The target was a PepSY domain-containing protein from Pseudomonadota, and the sequence used may represent just one domain of it.

Target sequence: MNRLTTAAVLLAALLGTNSAFAEDRCNVPVAEWQPSEALQQKLETEGWKIKRIKSDDGCYEVYAIDPRGDRVEAYFDPRSFKMIKQKIDD

Starting minibinder, 88 residues: GNIESFNFRILPGKGVVEFSLKDEKGDLYVVPIPIKKAKKALEGIEEEALEEALEFGDEEFAEVVKKFFKENPEEVEKKKEEVLKKLQ

Co-folded model of the target and the binder:
């Protein structure tokens, strides 16, 4: 009954390998982007205080105060909303 | 950039009214306004938004704010009145 578990793992591995080793850049066609407001709401639910979300060369670049209270610049994949990298501003 | 839309959102759990602008590229600019001062701040919302942009140090943000208020005075006034009623 659970033979699909092995297949699911293989499918996840195939999808994950392309994403896990990508550079610090997003490579998502504009047609596949979720709206910036959806990213805003997700991050606000997680405790972020959003200042700006801008489109920058395939990624969402977010300027915000994160849940720890740090002023940050963070980059998100515009399809999955996975955080690619984060930089704490002084 | 040209502003495509704007929104006021009351977030009582965070203690703010959130004013946001979205430009034609999909970039989002967000101004939080503490609820306890929202009535006064909404009367001067352009100045409040400019102060946020300058505190953030973003000239493009400031230019977007100036352009938005120049181009949309009546629609902003209607939305401000709606928000003020909800804060009653």
């Amino acid at each position: 009954m659970n033979r699909l578990t092995t297949a699911a793992v293989l499918l996840a591995a195939l999808l994950g390998t392309n994403s896990a080793f990508a550079e610090d850049r997003c490579n998502v066609p504009v047609a596949e982007w979720q709206p910036s407001e959806a990213l805003q709401q997700k991050l606000e639910t997680e405790g972020w205080k959003i200042k700006r979300i801008k489109s920058d060369d395939g990624c969402y670049e977010v300027y915000a105060i994160d849940p720890r209270g740090d002023r940050v610049e963070a980059y998100f994949d515009p399809r999955s909303f996975k955080m690619i990298k984060q930089k704490i501003d002084d | 950039g040209n502003i495509e839309s704007f929104n006021f959102r009351i977030l009582p759990g965070k203690g703010v009214v959130e004013f946001s602008l979205k430009d034609e590229k999909g970039d989002l600019y967000v101004v939080p306004i503490p609820i306890k001062k929202a009535k006064k701040a909404l009367e001067g919302i352009e100045e409040e938004a400019l102060e946020e942009a300058l505190e953030f140090g973003d000239e493009e943000f400031a230019e977007v704010v100036k352009k938005f208020f120049k181009e949309n005075p009546e629609e902003v006034e209607k939305k401000k009145e709606e928000v003020l009623k909800k804060l009653q």

The site combined a helical face, carrying target S36, E37, Q40 and E44, with a strand running from K49 to S55 and the nearby Y63 and R71. The helix was acidic and the strand largely basic. The binder's third strand paired with that target strand through backbone hydrogen bonds, from binder L28 to target I53 and from binder V30 to target K51.

All structures and binding effects described here were computed, and none was measured. Every edit was made to the binder, with the starting design serving as the current lead at the outset.

## Round 1: E18Y, L28W, E60Y

With E18Y, L28W and E60Y, the modelled complex seemed far more loosely bound than the current lead. Binder L28 had nestled among target S36, E37, Q40 and I53, while E18 hydrogen-bonded to target Q40 and E60 paired with target R52. The variant could not be placed reliably. Tryptophan may have been too bulky between helix and strand, though any of the edits could have contributed.

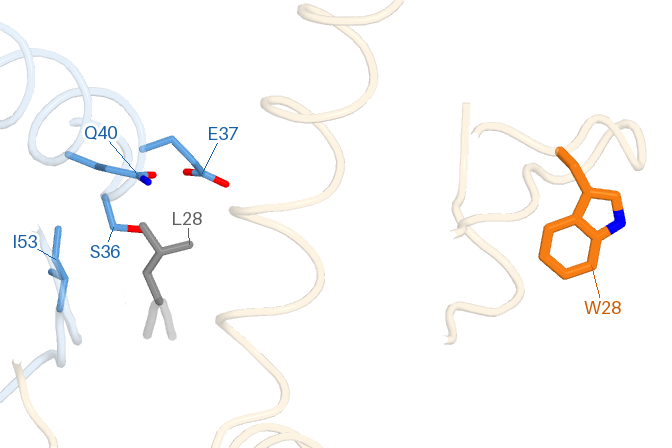
L28W near target S36, E37, Q40 and I53, overlaid on the earlier pose, with the old side chain gray, the new one orange and target residues blue. The close-ups each come from a single predicted structure, whose polar contacts are dashed; only those that persist from model to model count as bonds in the text.

## Round 2: D27N, Y29F, E77L

The D27N, Y29F and E77L variant was predicted to bind less strongly than the current lead. On the binder's third strand, D27 had hydrogen-bonded to target S55 and Y29 to target R52; E77 had no lasting contact. Removing the aspartate's charge or the tyrosine's hydroxyl could have weakened those bonds, but the new pose was too uncertain to tell.

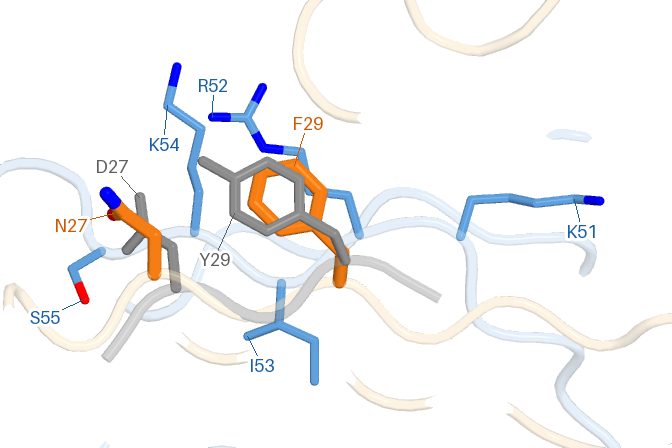
D27N and Y29F overlaid on the earlier pose, beside target K51 through S55.

## Round 3: E51K

The E51K edit was roughly neutral for predicted binding and was not kept. Neither side chain at this position in the binder's first helix steadily engaged the target, which probably explains why reversing the charge mattered so little.

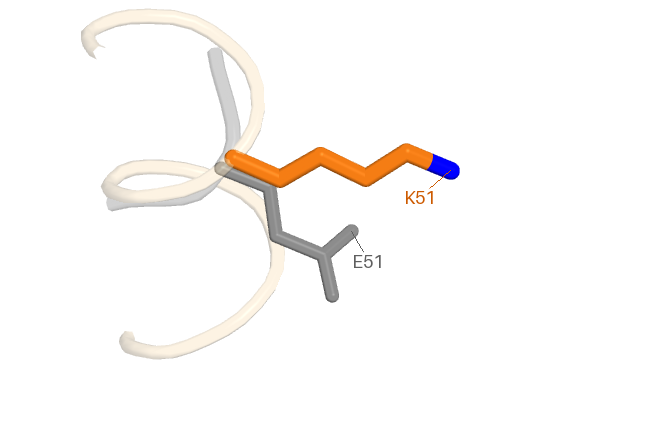
E51K, with no target residue near enough to draw.

## Round 4: R9N, E18Y, D58E

With R9N, E18Y and D58E, the computed complex looked more loosely bound. Binder R9, on the first strand, had formed a salt bridge with target E44, E18 had bonded to target Q40, and the loop residue D58 had paired with target R52. A short, neutral asparagine cannot reproduce arginine's ion pair, although without a dependable pose that remained only one possible cause.

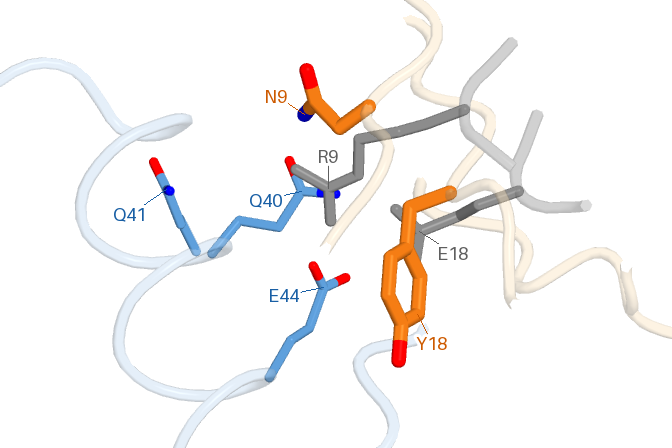
E18Y and R9N beside target Q40, Q41 and E44.

## Round 5: E55G

The E55G variant was expected to bind less strongly than the current lead. Binder E55, in the first helix, had only grazed target R71, so its contacts hardly explained the loss, and the variant's placement was uncertain. Glycine may have loosened the helix next to binder F56, which lay against target K51, R52, Y63 and R71.

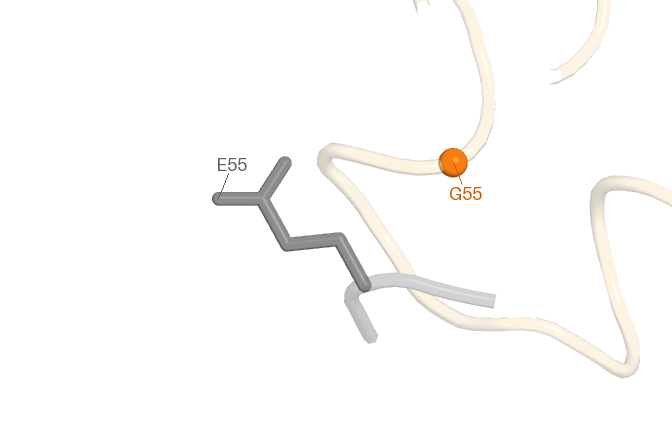
E55G overlaid on the earlier pose, with no target residue in drawing range.

## Round 6: E18L, G26I, E52H

Together, E18L, G26I and E52H hurt predicted binding badly. Binder E18 had bonded to target Q40, the G26 backbone to target S36, and E52 had paired with target K51. No trustworthy arrangement emerged afterwards. A branched isoleucine might not fit where glycine did, but its effect was not isolated.

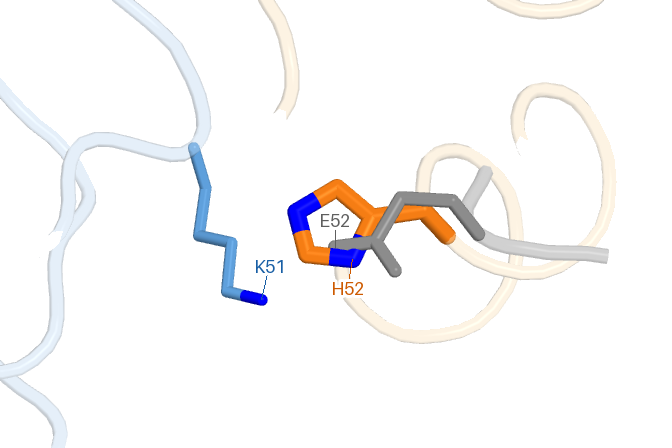
E52H beside target K51, superimposed on the earlier pose.

## Round 7: R9Y, E18K, G26H

With R9Y, E18K and G26H, the modelled complex seemed much more loosely bound. The original residues had all held the target helix, at E44, Q40 and S36 respectively. Lysine might have relieved the repulsion between binder E18 and target E44, but losing the arginine or enlarging the glycine plausibly outweighed any benefit. The new contacts could not be established.

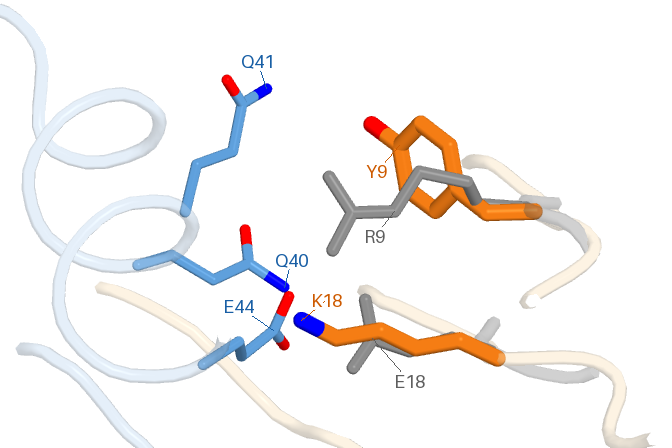
E18K and R9Y overlaid on the earlier pose, near target Q40, Q41 and E44.

## Round 8: F8Y, K14R, E43D

The F8Y, K14R and E43D variant was predicted to bind more strongly and became the current lead. In a binder loop, K14 had only brushed target E44, whereas R14 formed a salt bridge with it. Arginine's reach and broad charged tip offer a reasonable explanation. Binder positions 8 and 43 made no persistent contact before or after, though indirect contributions remained possible.

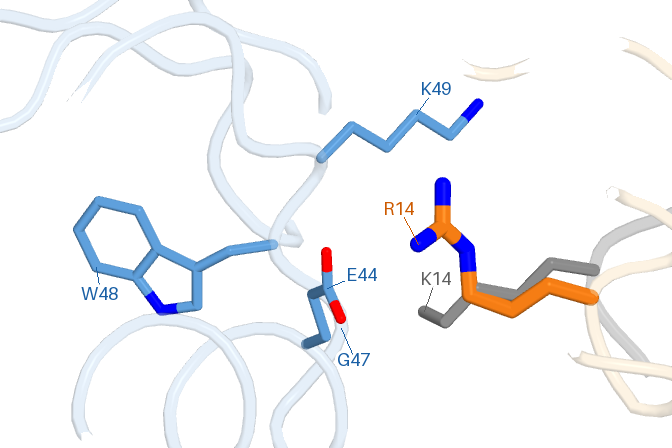
K14R with target E44, G47, W48 and K49.

## Round 9: D27Y

The D27Y edit sharply reduced predicted binding. Binder D27 had rested against target K54 and hydrogen-bonded to both the backbone and side chain of target S55. The tyrosine variant had no reliable pose. A compact carboxylate apparently suited this polar spot in a way that a large aromatic ring could not.

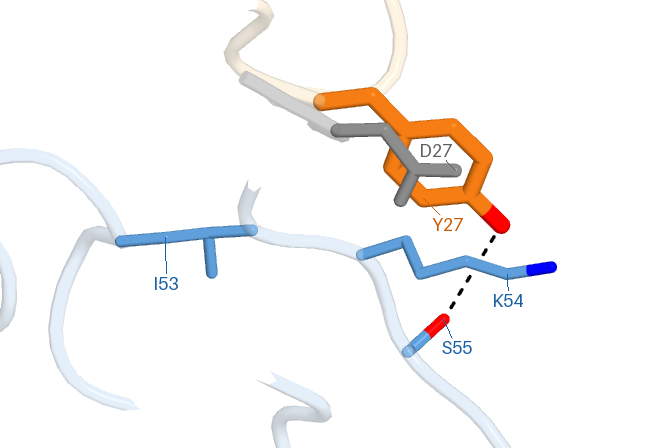
D27Y beside target I53, K54 and S55.

## Round 10: S20I, E51K, E52G

With S20I, E51K and E52G, the computed complex seemed far more tightly bound, and all three edits were carried forward. Binder I20, on the second strand, skimmed target Q40 as serine had, and binder K51 made no steady contact. G52 gave up the salt bridge to target K51, yet binder D58 gained packing against target Y63, and binder F61 against target R52.

The first helix and following loop may have settled more favorably, or isoleucine may have stabilized its strand. E51K alone had been neutral earlier, which pointed toward the other edits or the combination.

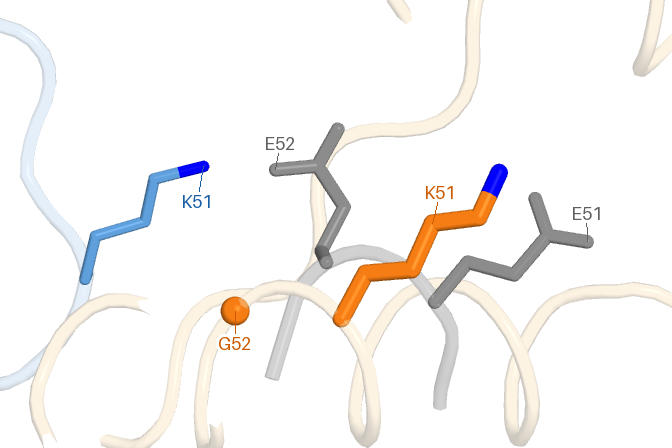
Binder edits E52G and E51K, with target K51.

## Round 11: R14E, E55R, F61I

The R14E, E55R and F61I variant was predicted to bind far less strongly than the current lead. Binder position 14 traded its salt bridge with target E44 for one with target K49. Binder E55 had by now made a backbone hydrogen bond to target R71; R55 instead brought a positive charge close to it, probably a repulsive arrangement. I61 still lay against target R52.

Elsewhere, binder D27 gained packing with target S55, but E18 lost its bond to target Q40, and F56 and D58 lost contact with target A64 and Y63 respectively. No single edit could be blamed.

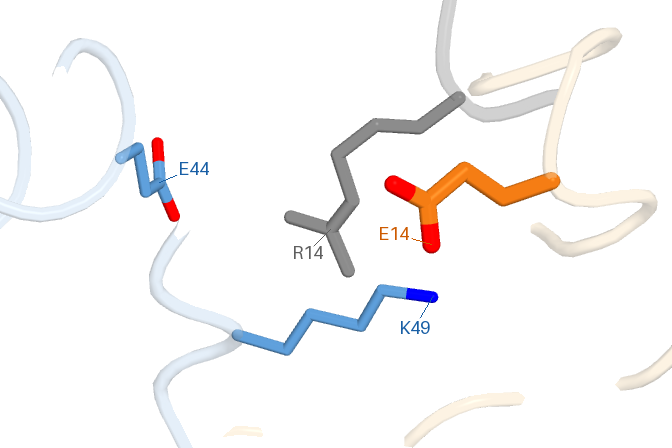
R14E with target E44 and K49.

## Round 12: R14K, I20F, V64A

Combining R14K, I20F and V64A hurt modelled binding. Binder R14 had paired with target E44 and leaned on target K49, and lysine kept neither contact. F20 still only grazed target Q40, while binder position 64 stayed out of steady contact. Binder E18 also lost its bond to target Q40, and L28 its packing with target S36 and E37, suggesting that the edits together loosened the hold on the target helix.

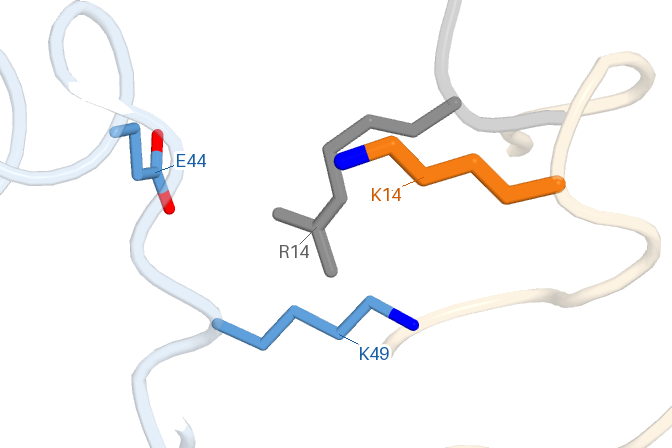
R14K with target E44 and K49.

## Round 13: E18N, Y29Q, D58Q

With E18N, Y29Q and D58Q, the predicted complex looked much more loosely bound. Binder E18 had bonded to target Q40, while Y29 and D58 had converged on target R52, with D58 also touching target Y63. Removing both a ring and a negative charge around that arginine may have been costly, though the variant's geometry was unresolved.

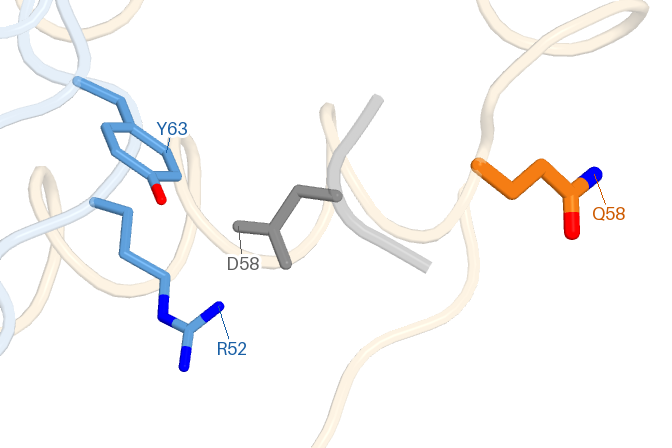
D58Q overlaid on the earlier pose, beside target R52 and Y63.

## Round 14: D27P, P32L, E55K

The D27P, P32L and E55K variant was expected to bind far less strongly, and it could not be positioned with confidence. Proline removed the binder carboxylate facing target S55 and may have distorted the pairing strand. Binder P32 had only brushed target K51, while lysine replacing E55 risked repelling target R71.

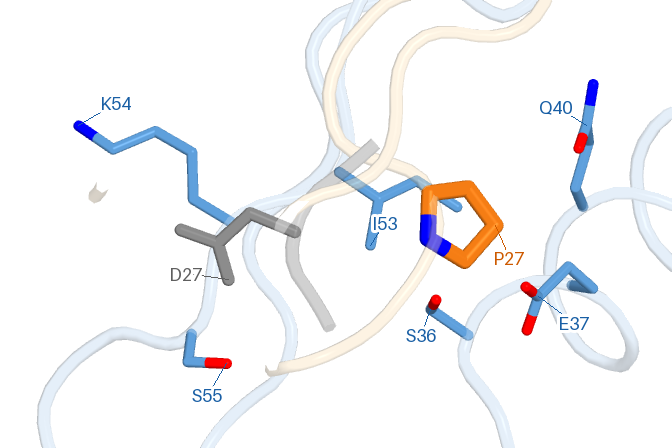
D27P superimposed on the earlier pose, with target S36, E37, Q40 and I53 through S55.

## Round 15: I20F, D27N, K37L

The I20F, D27N and K37L edits greatly weakened computed binding. Binder I20 had lightly touched target Q40, and binder K37 had no stable partner, leaving D27's bonds to target S55 as the obvious suspect. As in round 2, a variant carrying D27N lacked a convincing pose, hinting that charge mattered here as well as size, although neither round isolated it.

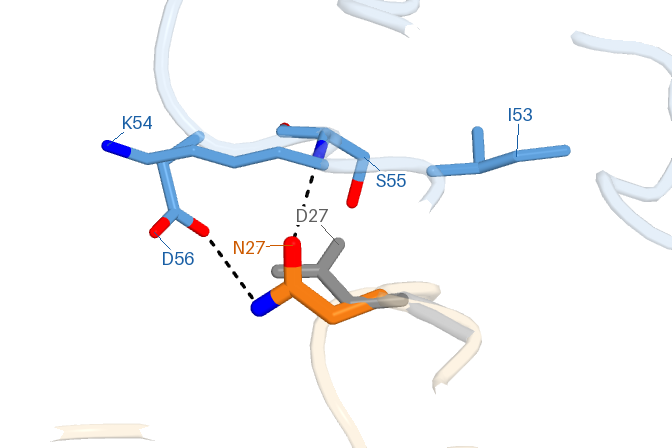
D27N beside target I53, K54, S55 and D56.

## Round 16: R9Q, K25D, L28N

With R9Q, K25D and L28N, the modelled complex seemed far more loosely bound. Glutamine removed the charge that had paired with target E44, and asparagine put a polar group where leucine had fitted between the target helix and I53. Binder K25 had merely skimmed target S55. Either of the first two losses could account for the result, but the new pose was indeterminate.

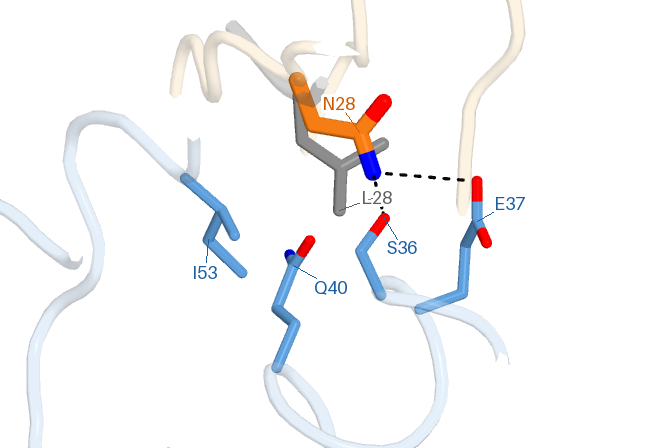
L28N among target S36, E37, Q40 and I53.

## Round 17: R9L, L28F, E60Y

The R9L, L28F and E60Y variant was predicted to bind much less strongly than the current lead. It lacked the charges that had paired with target E44 and R52, and no credible placement emerged. Phenylalanine kept binder position 28 hydrophobic, but its rigid ring may have fitted poorly beside target Q40 and I53.

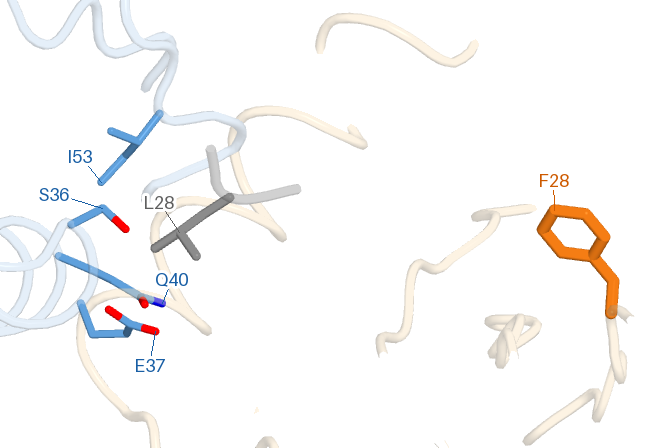
L28F overlaid on the earlier pose, among target S36, E37, Q40 and I53.

## Round 18: K37E

The K37E edit helped predicted binding and joined the current lead. Neither residue at this binder loop position steadily touched the target. Meanwhile, binder R14 lost its salt bridge to target E44, and Y29 and F56 lost packing with target R52 and A64 respectively. The contacts did not explain the gain; perhaps a more negative binder better complemented the basic target strand at a distance.

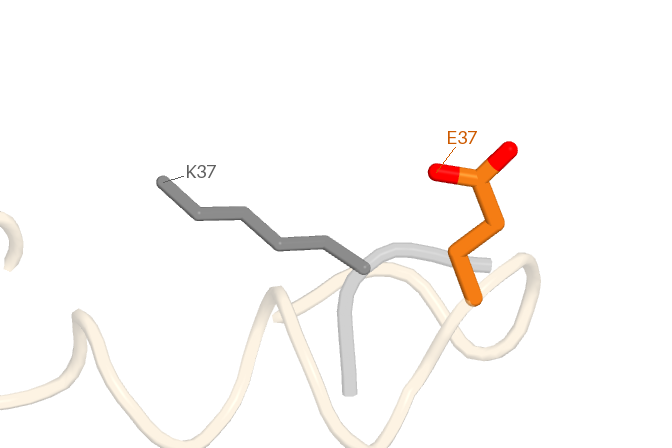
K37E, with the earlier binder overlaid on the variant's pose and no target residue near enough to draw.

## Round 19: G44L

With G44L, the computed complex seemed far more loosely bound, and the edit was dropped. Binder position 44, in the first helix, had no lasting target contact in either form. Leucine may have crowded the binder's own fold, but the contacts gave no direct explanation.

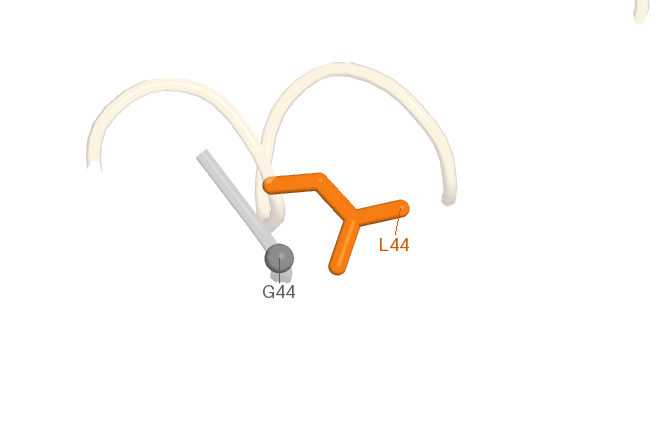
G44L, with no target residue in drawing range.

## The final design and the target's preferences

The best design came from round 18, carried F8Y, K14R, S20I, K37E, E43D, E51K and E52G, and was predicted to bind far better than the start, with a confidently modelled interface.

Final sequence: GNIESFNYRILPGRGVVEFILKDEKGDLYVVPIPIKEAKKALDGIEEEALKGALEFGDEEFAEVVKKFFKENPEEVEKKKEEVLKKLQ

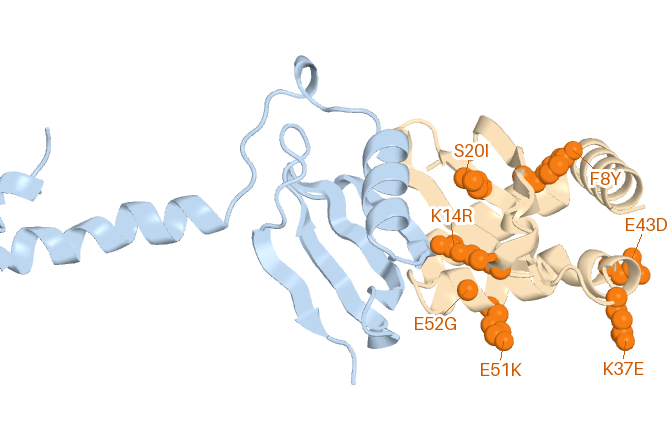
The whole final complex, with the target pale blue, the binder pale orange and side chains that differ from the start as orange spheres.

The predictions favored preserving the binder's third strand: glycine at 26 by target S36, aspartate at 27 for target S55, leucine at 28 between the target helix and I53, and valine at 30 against target I50 and K51. Of these, only position 27 was edited alone, and V30 was never varied.

Around that strand, the favored design matched charges, with binder R9 meeting target E44, K22 meeting target E37, and E55 meeting target R71. Aromatic rings covered the basic face, binder F56 against target K51, Y63 and R71, and F61 against target R52. Arginine was retained at binder position 14, but its salt bridge appeared dispensable, as did those from binder positions 52, 58 and 60.

The predictions argued against a bulky ring at binder position 27, leucine at 44 and glycine at 55. More tentatively, since those edits came in groups, they disfavored removing the charge at 9, replacing E18 or G26, making 28 aromatic or polar, and placing a positive residue opposite target R71.